Redesigning a nanobody against a bacterial ABM domain-containing protein

The target is a bacterial ABM domain-containing protein: MWRSDDGPILFRNTMRITDGHLEEFRDAVRRAVEFVEAHGPQLMVDVFVDEERMVAHSYQLYRDSDAIREHWQLSDPYIRGVMEHCAVESFEVHGDPDDDIRAGLRPMAEGGVPLTITGRTVGFARFV

The starting nanobody, numbered sequentially and not by an antibody scheme, is: QVQLQESGGGLVQAGGSLRLTCALSERLSRAYALGWFRQPPGKEREFVASLRLSDGSTHYTDSVKGRFTISRDNAENTLYLQMNSLKTEDTAVYYCAAKFGPFGYSEEDYHYWGQGTQVTVSS

The two are predicted to dock like this:
């Protein structure tokens, strides 16, 4: 059970898929998730696609801010590959990312993407 | 704490060479990109060169291509700008800077900056 700053950080990224790019988006996401499963620092990555609305939701759980920085550096070509086929519609952060992560996210908010950062009250994780 | 400290500036004759050094705090090993900028007298700060840490790719403003080289020493956590064939137009205060995230639409979305080092090129 987590009650403090040292708990994990959850990113929820809502992406609008570019019209006509559904297959390219799915392929890029598959490649990125496969890479991250093998080499990345995330505790969890789960991506859901609503094909009718052309919207995707990505949930990524990080142990801490260092894991986020590692992902941004290590997975950069895969992140760019996914973003060729979508735009960020909204971005939600749950937990307490450090100042470097907050600074790294700021350009997105300045570009008009709704960005929220909400601290943890209490939580835990259990996986089957 | 994030810190960037430039050094290596000075007075040099046109046609000469100079190497700028930027000492980086350890946290900058996890930066997304590192860069050099300059502010000529009476002008706004402008982009010079950048290095993306994920793949080592480099980018240069047109006026310095072929003359300037950006590089990094991972072991010493140091960023360099090698400046060759210097021109009087290269006279400026040079800044190193760091960017932590992939988001942003401009090379000028750098989050941390050094204090600058003066380069003066005399004819």
């Amino acid at each position: 059970m987590w009650r403090s700053d040292d708990g994990p950080i959850l990113f929820r990224n809502t992406m609008r898929i570019t019209d006509g790019h559904l297959e390219e988006f799915r392929d890029a996401v598959r490649r990125a998730v496969e890479f991250v499963e093998a080499h990345g620092p995330q505790l969890m990555v789960d991506v859901f696609v609503d094909e009718e609305r052309m919207v995707a939701h990505s949930y990524q759980l990080y142990r801490d801010s260092d894991a986020i920085r590692e992902h941004w550096q290590l997975s950069d070509p895969y992140i760019r590959g996914v973003m060729e086929h979508c735009a960020v519609e909204s971005f939600e952060v749950h937990g307490d990312p450090d100042d470097d992560i907050r600074a790294g996210l700021r350009p997105m908010a300045e570009g008009g993407v709704p960005l929220t950062i909400t601290g943890r009250t209490v939580g835990f994780a259990r996986f089957v | 704490q994030v810190q960037l400290q430039e050094s290596g500036g000075g007075l040099v004759q046109a046609g000469g060479s100079l190497r700028l050094t930027c000492a980086l705090s350890e946290r900058l090993s996890r930066a997304y990109a590192l860069g050099w900028f300059r502010q000529p007298p009476g002008k706004e700060r402008e982009f010079v060169a950048s290095l993306r840490l994920s793949d080592g790719s480099t980018h240069y403003t047109d006026s310095v291509k072929g003359r300037f080289t950006i590089s990094r020493d991972n072991a010493e956590n140091t960023l360099y700008l090698q400046m060759n064939s210097l021109k009087t137009e290269d006279t400026a205060v040079y800044y190193c800077a760091a960017k932590f995230g992939p988001f942003g639409y401009s090379e000028e979305d750098y989050h941390y900056w050094g204090q600058g080092t003066q380069v003066t090129v005399s004819s």

Every structure and outcome here reflects a computer prediction of the interface, with nothing measured in a lab.

The first step, Y112R in the binder's CDR3, is expected to enhance affinity. Tyr112 lies against target Asp100 and hydrogen bonds to it, whereas arginine forms a salt bridge. Nearby, binder Arg30 gains bridges to target Asp98 and Asp100, while binder Arg27 loses its bridge to Asp100. Positive charge seems to suit this acidic patch, and Y112R joins the parent sequence, the design on which the next substitution is made.

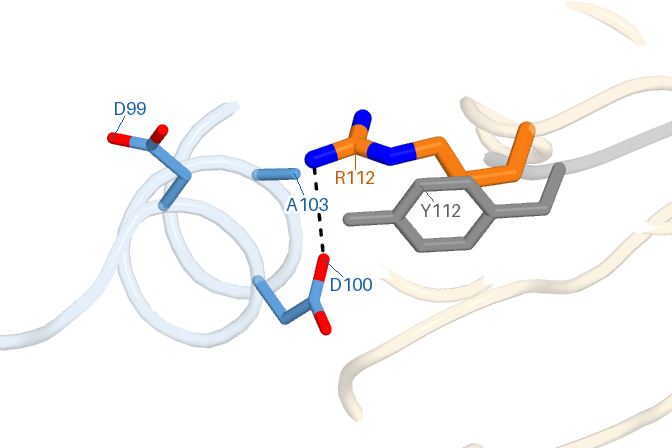
Y112R beside target Asp99, Asp100 and Ala103, with the old side chain in gray, the new one in orange and target residues in blue. Here and below, any dashes link polar atoms that lie close in one sampled model; only those that persist from model to model count as bonds in the text.

R52K in CDR2 is predicted to be tolerated, with no clear gain. Lysine, like arginine, forms a salt bridge with target Asp76 while sitting near the like charge of target Arg80. Binder Ser54 loses its hydrogen bond to Asp76 at no apparent net cost. The parent sequence keeps Arg52.

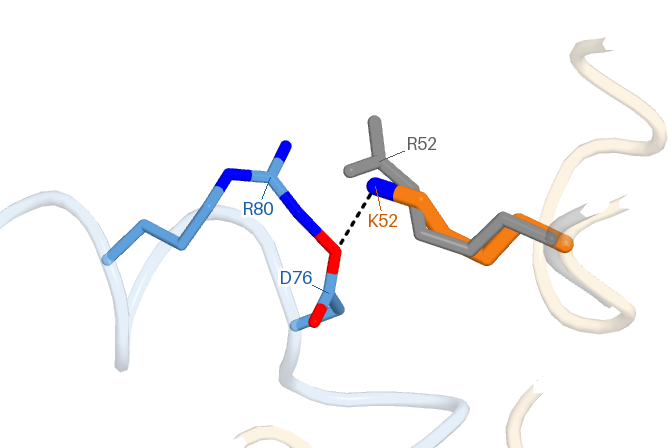
R52K with target Asp76 and Arg80.

With H111Q in CDR3, predicted affinity is higher. His111 hydrogen bonds to the backbone of target Ala103 and rests against Ala103, Arg106 and Pro107. Glutamine keeps only the packing against Ala103, so the contacts do not explain the gain. The substitution is carried forward.

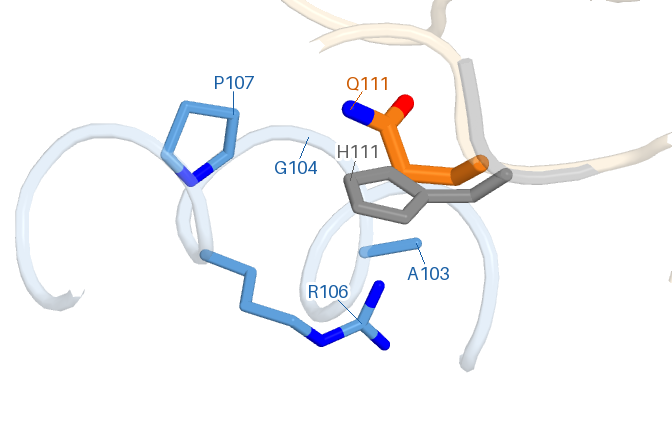
H111Q near target Ala103, Arg106 and Pro107.

R30G in CDR1 is predicted to be severely damaging. Arg30 lies along target Arg69, despite their shared charge, and forms salt bridges with target Asp98 and Asp100. Glycine only grazes the surface, and binder Arg27 also loses its bridge to target Asp66. The acidic partners probably more than repay any repulsion from Arg69, and Arg30 stays.

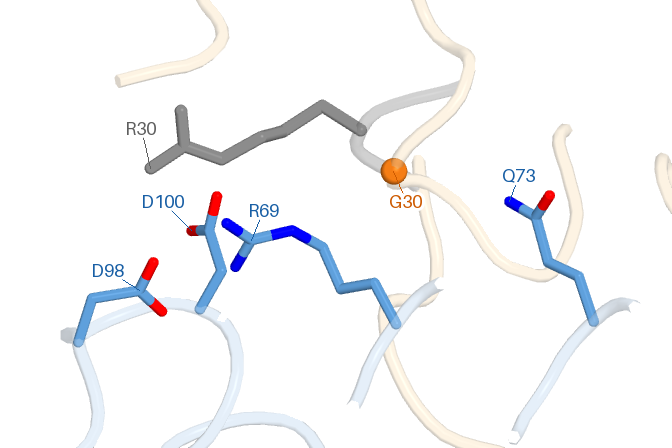
R30G among target Arg69, Gln73, Asp98 and Asp100.

F103L in CDR3 ranks far lower than the parent sequence. Phe103 nestles against target Trp72, Leu105 and Met108, but leucine holds on to Met108 alone. Although still hydrophobic, it appears to lack the reach and flat face needed to span this nonpolar patch.

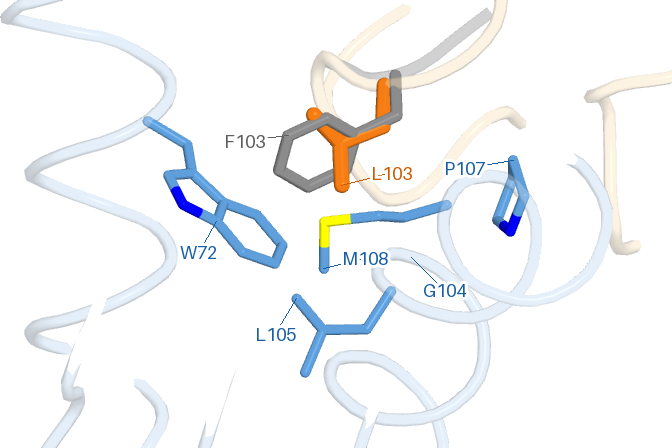
F103L against target Trp72, Leu105 and Met108.

F100W, in the same loop, is expected to reduce affinity sharply. Phe100 rests on target Asp100, and tryptophan adds a hydrogen bond to it along with packing against target Arg69. Meanwhile, binder Arg30 loses its salt bridge to target Asp98. The larger ring may disturb the surrounding charge network, a cost that new contacts here and in CDR2 fail to offset.

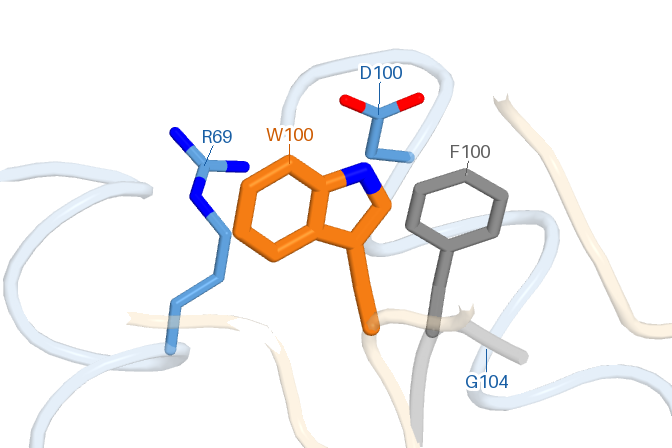
F100W with target Arg69, Asp100 and Gly104.

The next step, Y32K in CDR1, gives a design predicted to bind much more weakly. Tyr32 packs against target Trp72 and Asp76 and hydrogen bonds to the latter. Lysine might seem a natural partner for aspartate, but the variant cannot be placed reliably on the target, so its contacts are unknown. Loss of the ring's packing is one possible cause.

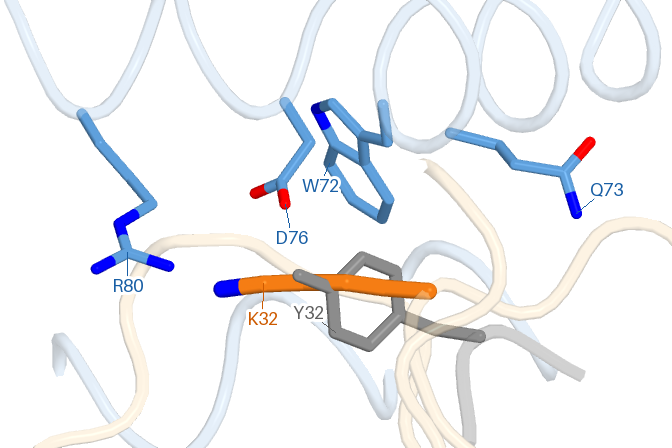
Y32K near target Trp72, Gln73, Asp76 and Arg80.

L53T in CDR2 leaves predicted affinity about the same. Leucine and threonine both just brush target Gln73, which may be why a smaller, more polar side chain matters so little. The parent sequence retains Leu53.

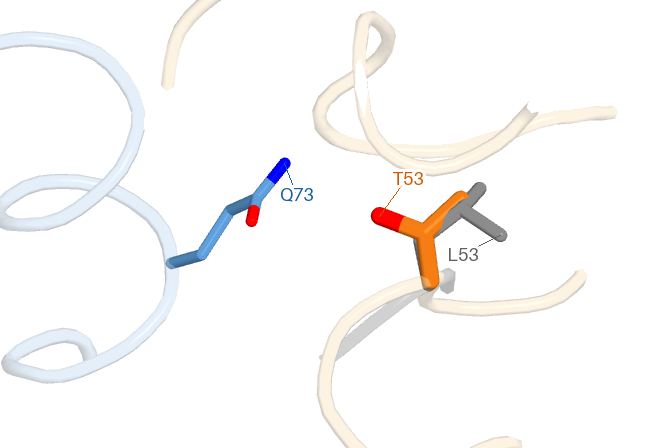
L53T beside target Gln73.

One position along, S54G is predicted to be advantageous. In the parent sequence Ser54 sits against target Gln73, which glycine hardly reaches. No new contact accounts for the gain, though removing the side chain could ease crowding or let the loop bend more comfortably. Gly54 enters the parent sequence.

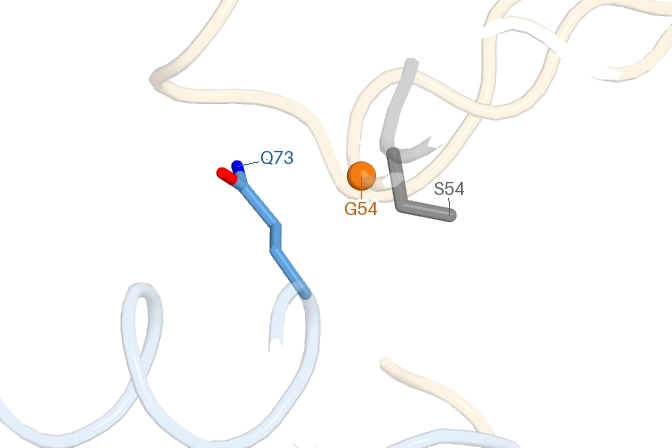
S54G beside target Gln73.

Back in CDR3, F100P ranks lower. Proline still leans on target Asp100, as phenylalanine does, but the salt bridge between binder Arg27 and target Asp66 disappears. Proline offers less surface and constrains the backbone, and either change might shift how the binder sits.

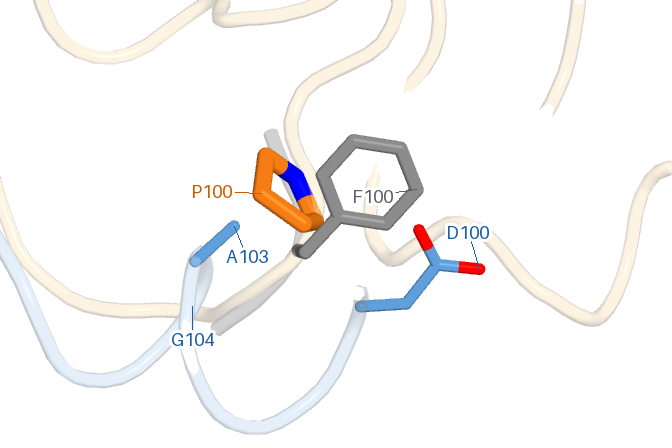
F100P with target Asp100, Ala103 and Gly104.

The neighbouring substitution G101A is predicted to be neutral. Gly101 makes only glancing contact with target Trp72 and Gly104, and alanine's methyl group packs against both. However, binder Phe103 loses contact with target Leu105, so gain and loss may cancel. Glycine is kept.

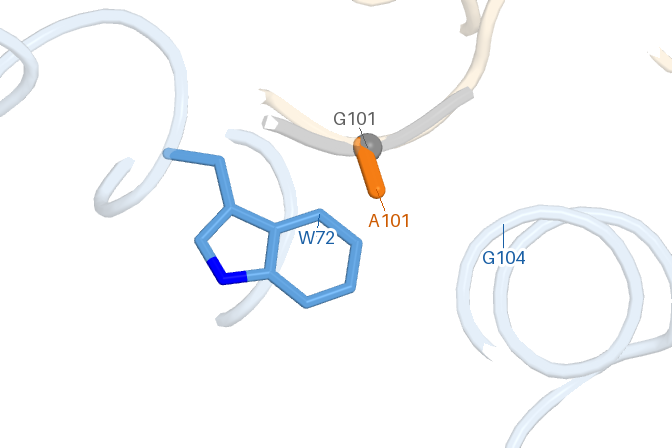
G101A next to target Trp72 and Gly104.

Q111N shortens a CDR3 side chain by one carbon, and predicted affinity is lower. Asparagine keeps glutamine's packing on target Ala103 and restores the backbone hydrogen bond seen with histidine. Both residues that make this bond thus rank below glutamine, suggesting that it does not repay the cost of positioning the side chain or shedding water.

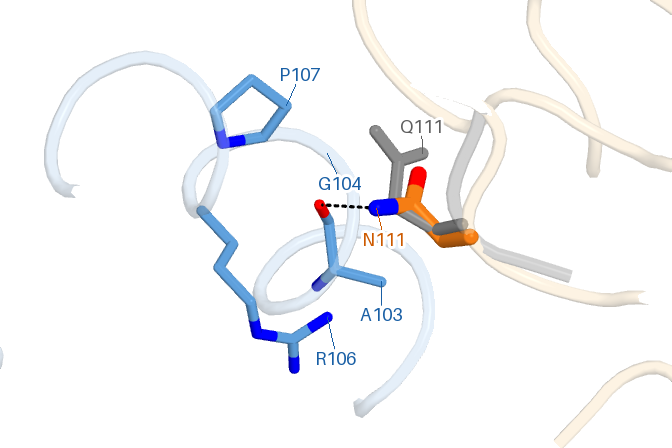
Q111N near target Ala103, Gly104, Arg106 and Pro107.

R27Y in CDR1 is expected to reduce affinity. Arg27 forms a salt bridge with target Asp66 while lying close to target Arg69. Tyrosine removes that like-charge pairing but finds no lasting contact of its own, so the bridge appears to be worth the repulsion.

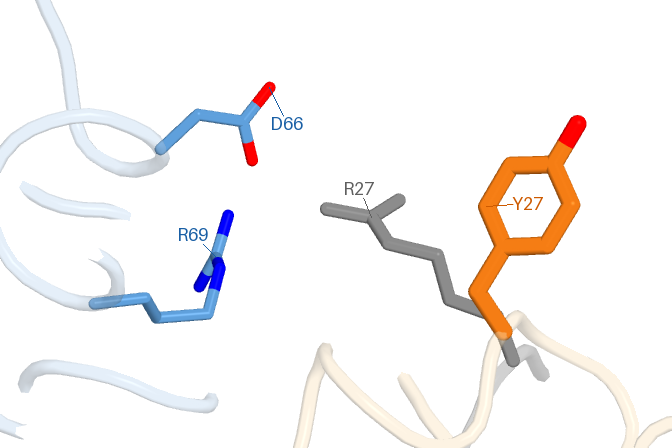
R27Y with target Asp66 and Arg69.

Y32V, also in CDR1, is predicted to be damaging. Valine preserves the packing on target Trp72 and Asp76 but cannot supply tyrosine's hydrogen bond. Other contacts rearrange: some are gained, but binder Arg27, Arg30 and Arg52 lose their bridges to target Asp66, Asp100 and Asp76, respectively. Together with the lysine result, this suggests that tyrosine's ring and hydroxyl help seat the binder.

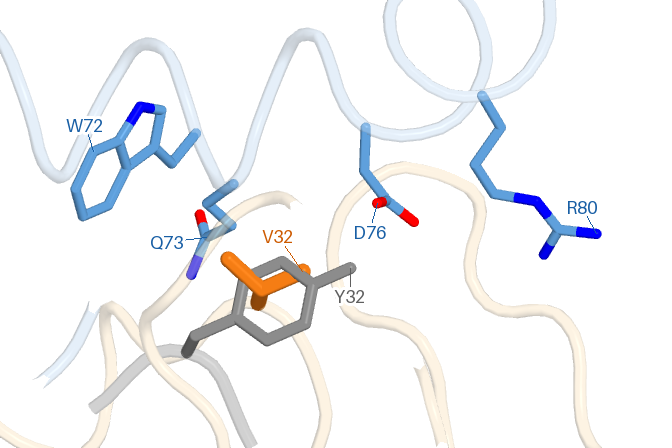
Y32V near target Trp72, Gln73, Asp76 and Arg80.

With F100N in CDR3, predicted affinity is far lower. Asparagine stays against target Asp100 and adds a hydrogen bond to its backbone, but CDR1 reshuffles. Binder Arg27 trades target Asp66 for Asp100, and binder Ser29 loses its backbone hydrogen bond to target Gln73. Since larger, more rigid and more polar replacements all rank lower, phenylalanine's particular shape probably matters.

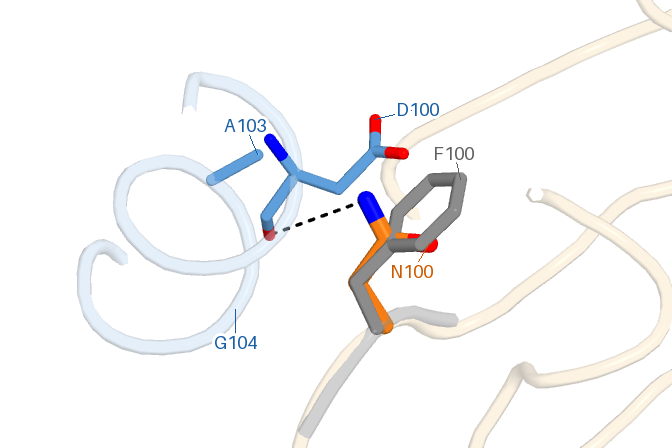
F100N with target Asp100, Ala103 and Gly104.

G54L in CDR2 yields a design predicted to bind more weakly. Where glycine skims target Gln73, leucine presses against both Gln73 and Leu74. Glycine outranks serine and leucine alike, so room or backbone freedom seems more useful here than extra packing.

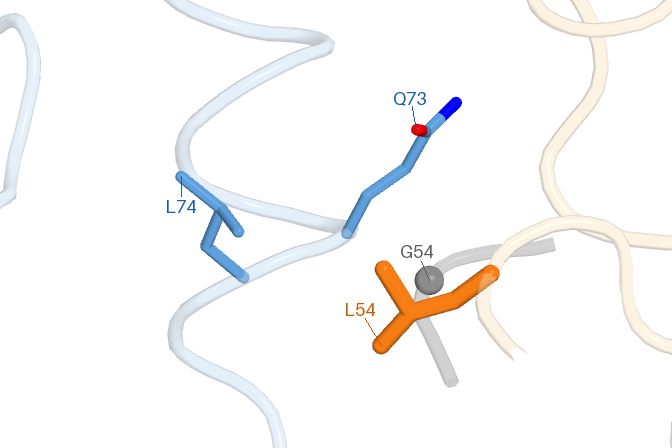
G54L against target Gln73 and Leu74.

R52K returns in CDR2, and this time the design is predicted to bind more tightly. Either residue bridges to target Asp76 and lies near target Arg80, so the contacts offer no explanation. The parent sequence has acquired S54G/H111Q since the earlier attempt. Nearby Gly54 might help accommodate lysine, but no step isolates that effect. Lys52 is adopted.

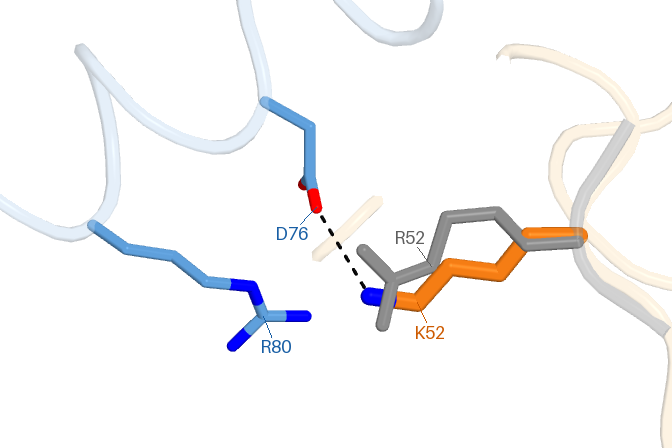
R52K with target Asp76 and Arg80.

F103W in CDR3 ranks lower. Tryptophan covers target Trp72, Leu105 and Met108 just as phenylalanine does, and binder Gln111 gains a hydrogen bond to the backbone of target Ala103. No lost contact explains the drop. Set beside leucine's larger penalty, it suggests that the patch prefers an aromatic ring of phenylalanine's size.

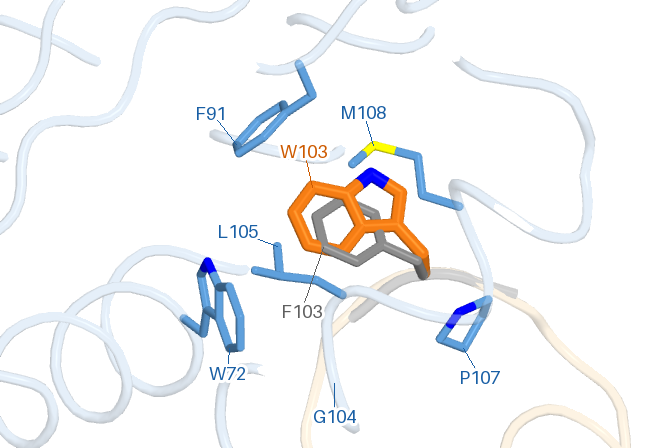
F103W among target Trp72, Phe91, Leu105 and Met108.

The best design overall carries R52K/S54G/H111Q/Y112R. It ranks far higher than the starting nanobody, and its interface is predicted with confidence.

Its sequence is: QVQLQESGGGLVQAGGSLRLTCALSERLSRAYALGWFRQPPGKEREFVASLKLGDGSTHYTDSVKGRFTISRDNAENTLYLQMNSLKTEDTAVYYCAAKFGPFGYSEEDYQRWGQGTQVTVSS

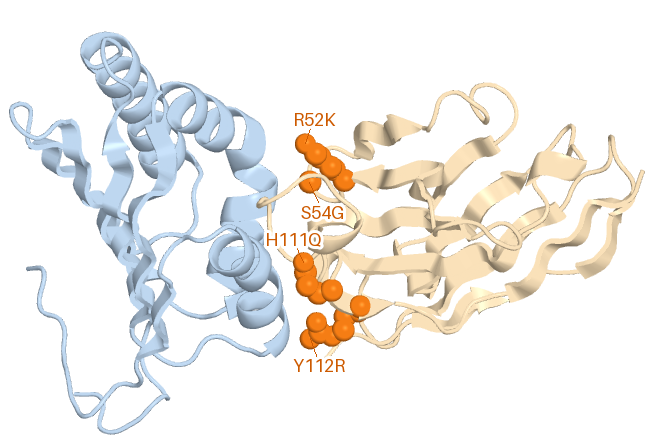
The whole final complex, with the target in pale blue, the binder in pale orange and side chains that differ from the start as orange spheres.

Against this target, the predictions favor positive side chains facing the aspartates: binder Arg27 for target Asp66, Arg30 for Asp98 and Asp100, and Arg112 for Asp100. Binder position 52 meets Asp76, with lysine preferred over arginine once the other substitutions are present.

They also favor specific aromatic residues on the binder. Tyr32 combines packing on target Trp72 with hydrogen bonds to Asp76 and, in the final design, Arg80. Phe100 rests on target Asp100, and Phe103 spans the patch of Trp72, Leu105 and Met108. Among the residues tried, glutamine does best at binder position 111 and glycine at 54, while threonine at 53 and alanine at 101 make little difference.

The predictions argue against removing the CDR1 arginines, replacing the aromatic residues at 32, 100 and 103, or adding bulk at 54. An extra hydrogen bond or more packing is not enough to recommend a substitution, especially when established salt bridges are lost in exchange.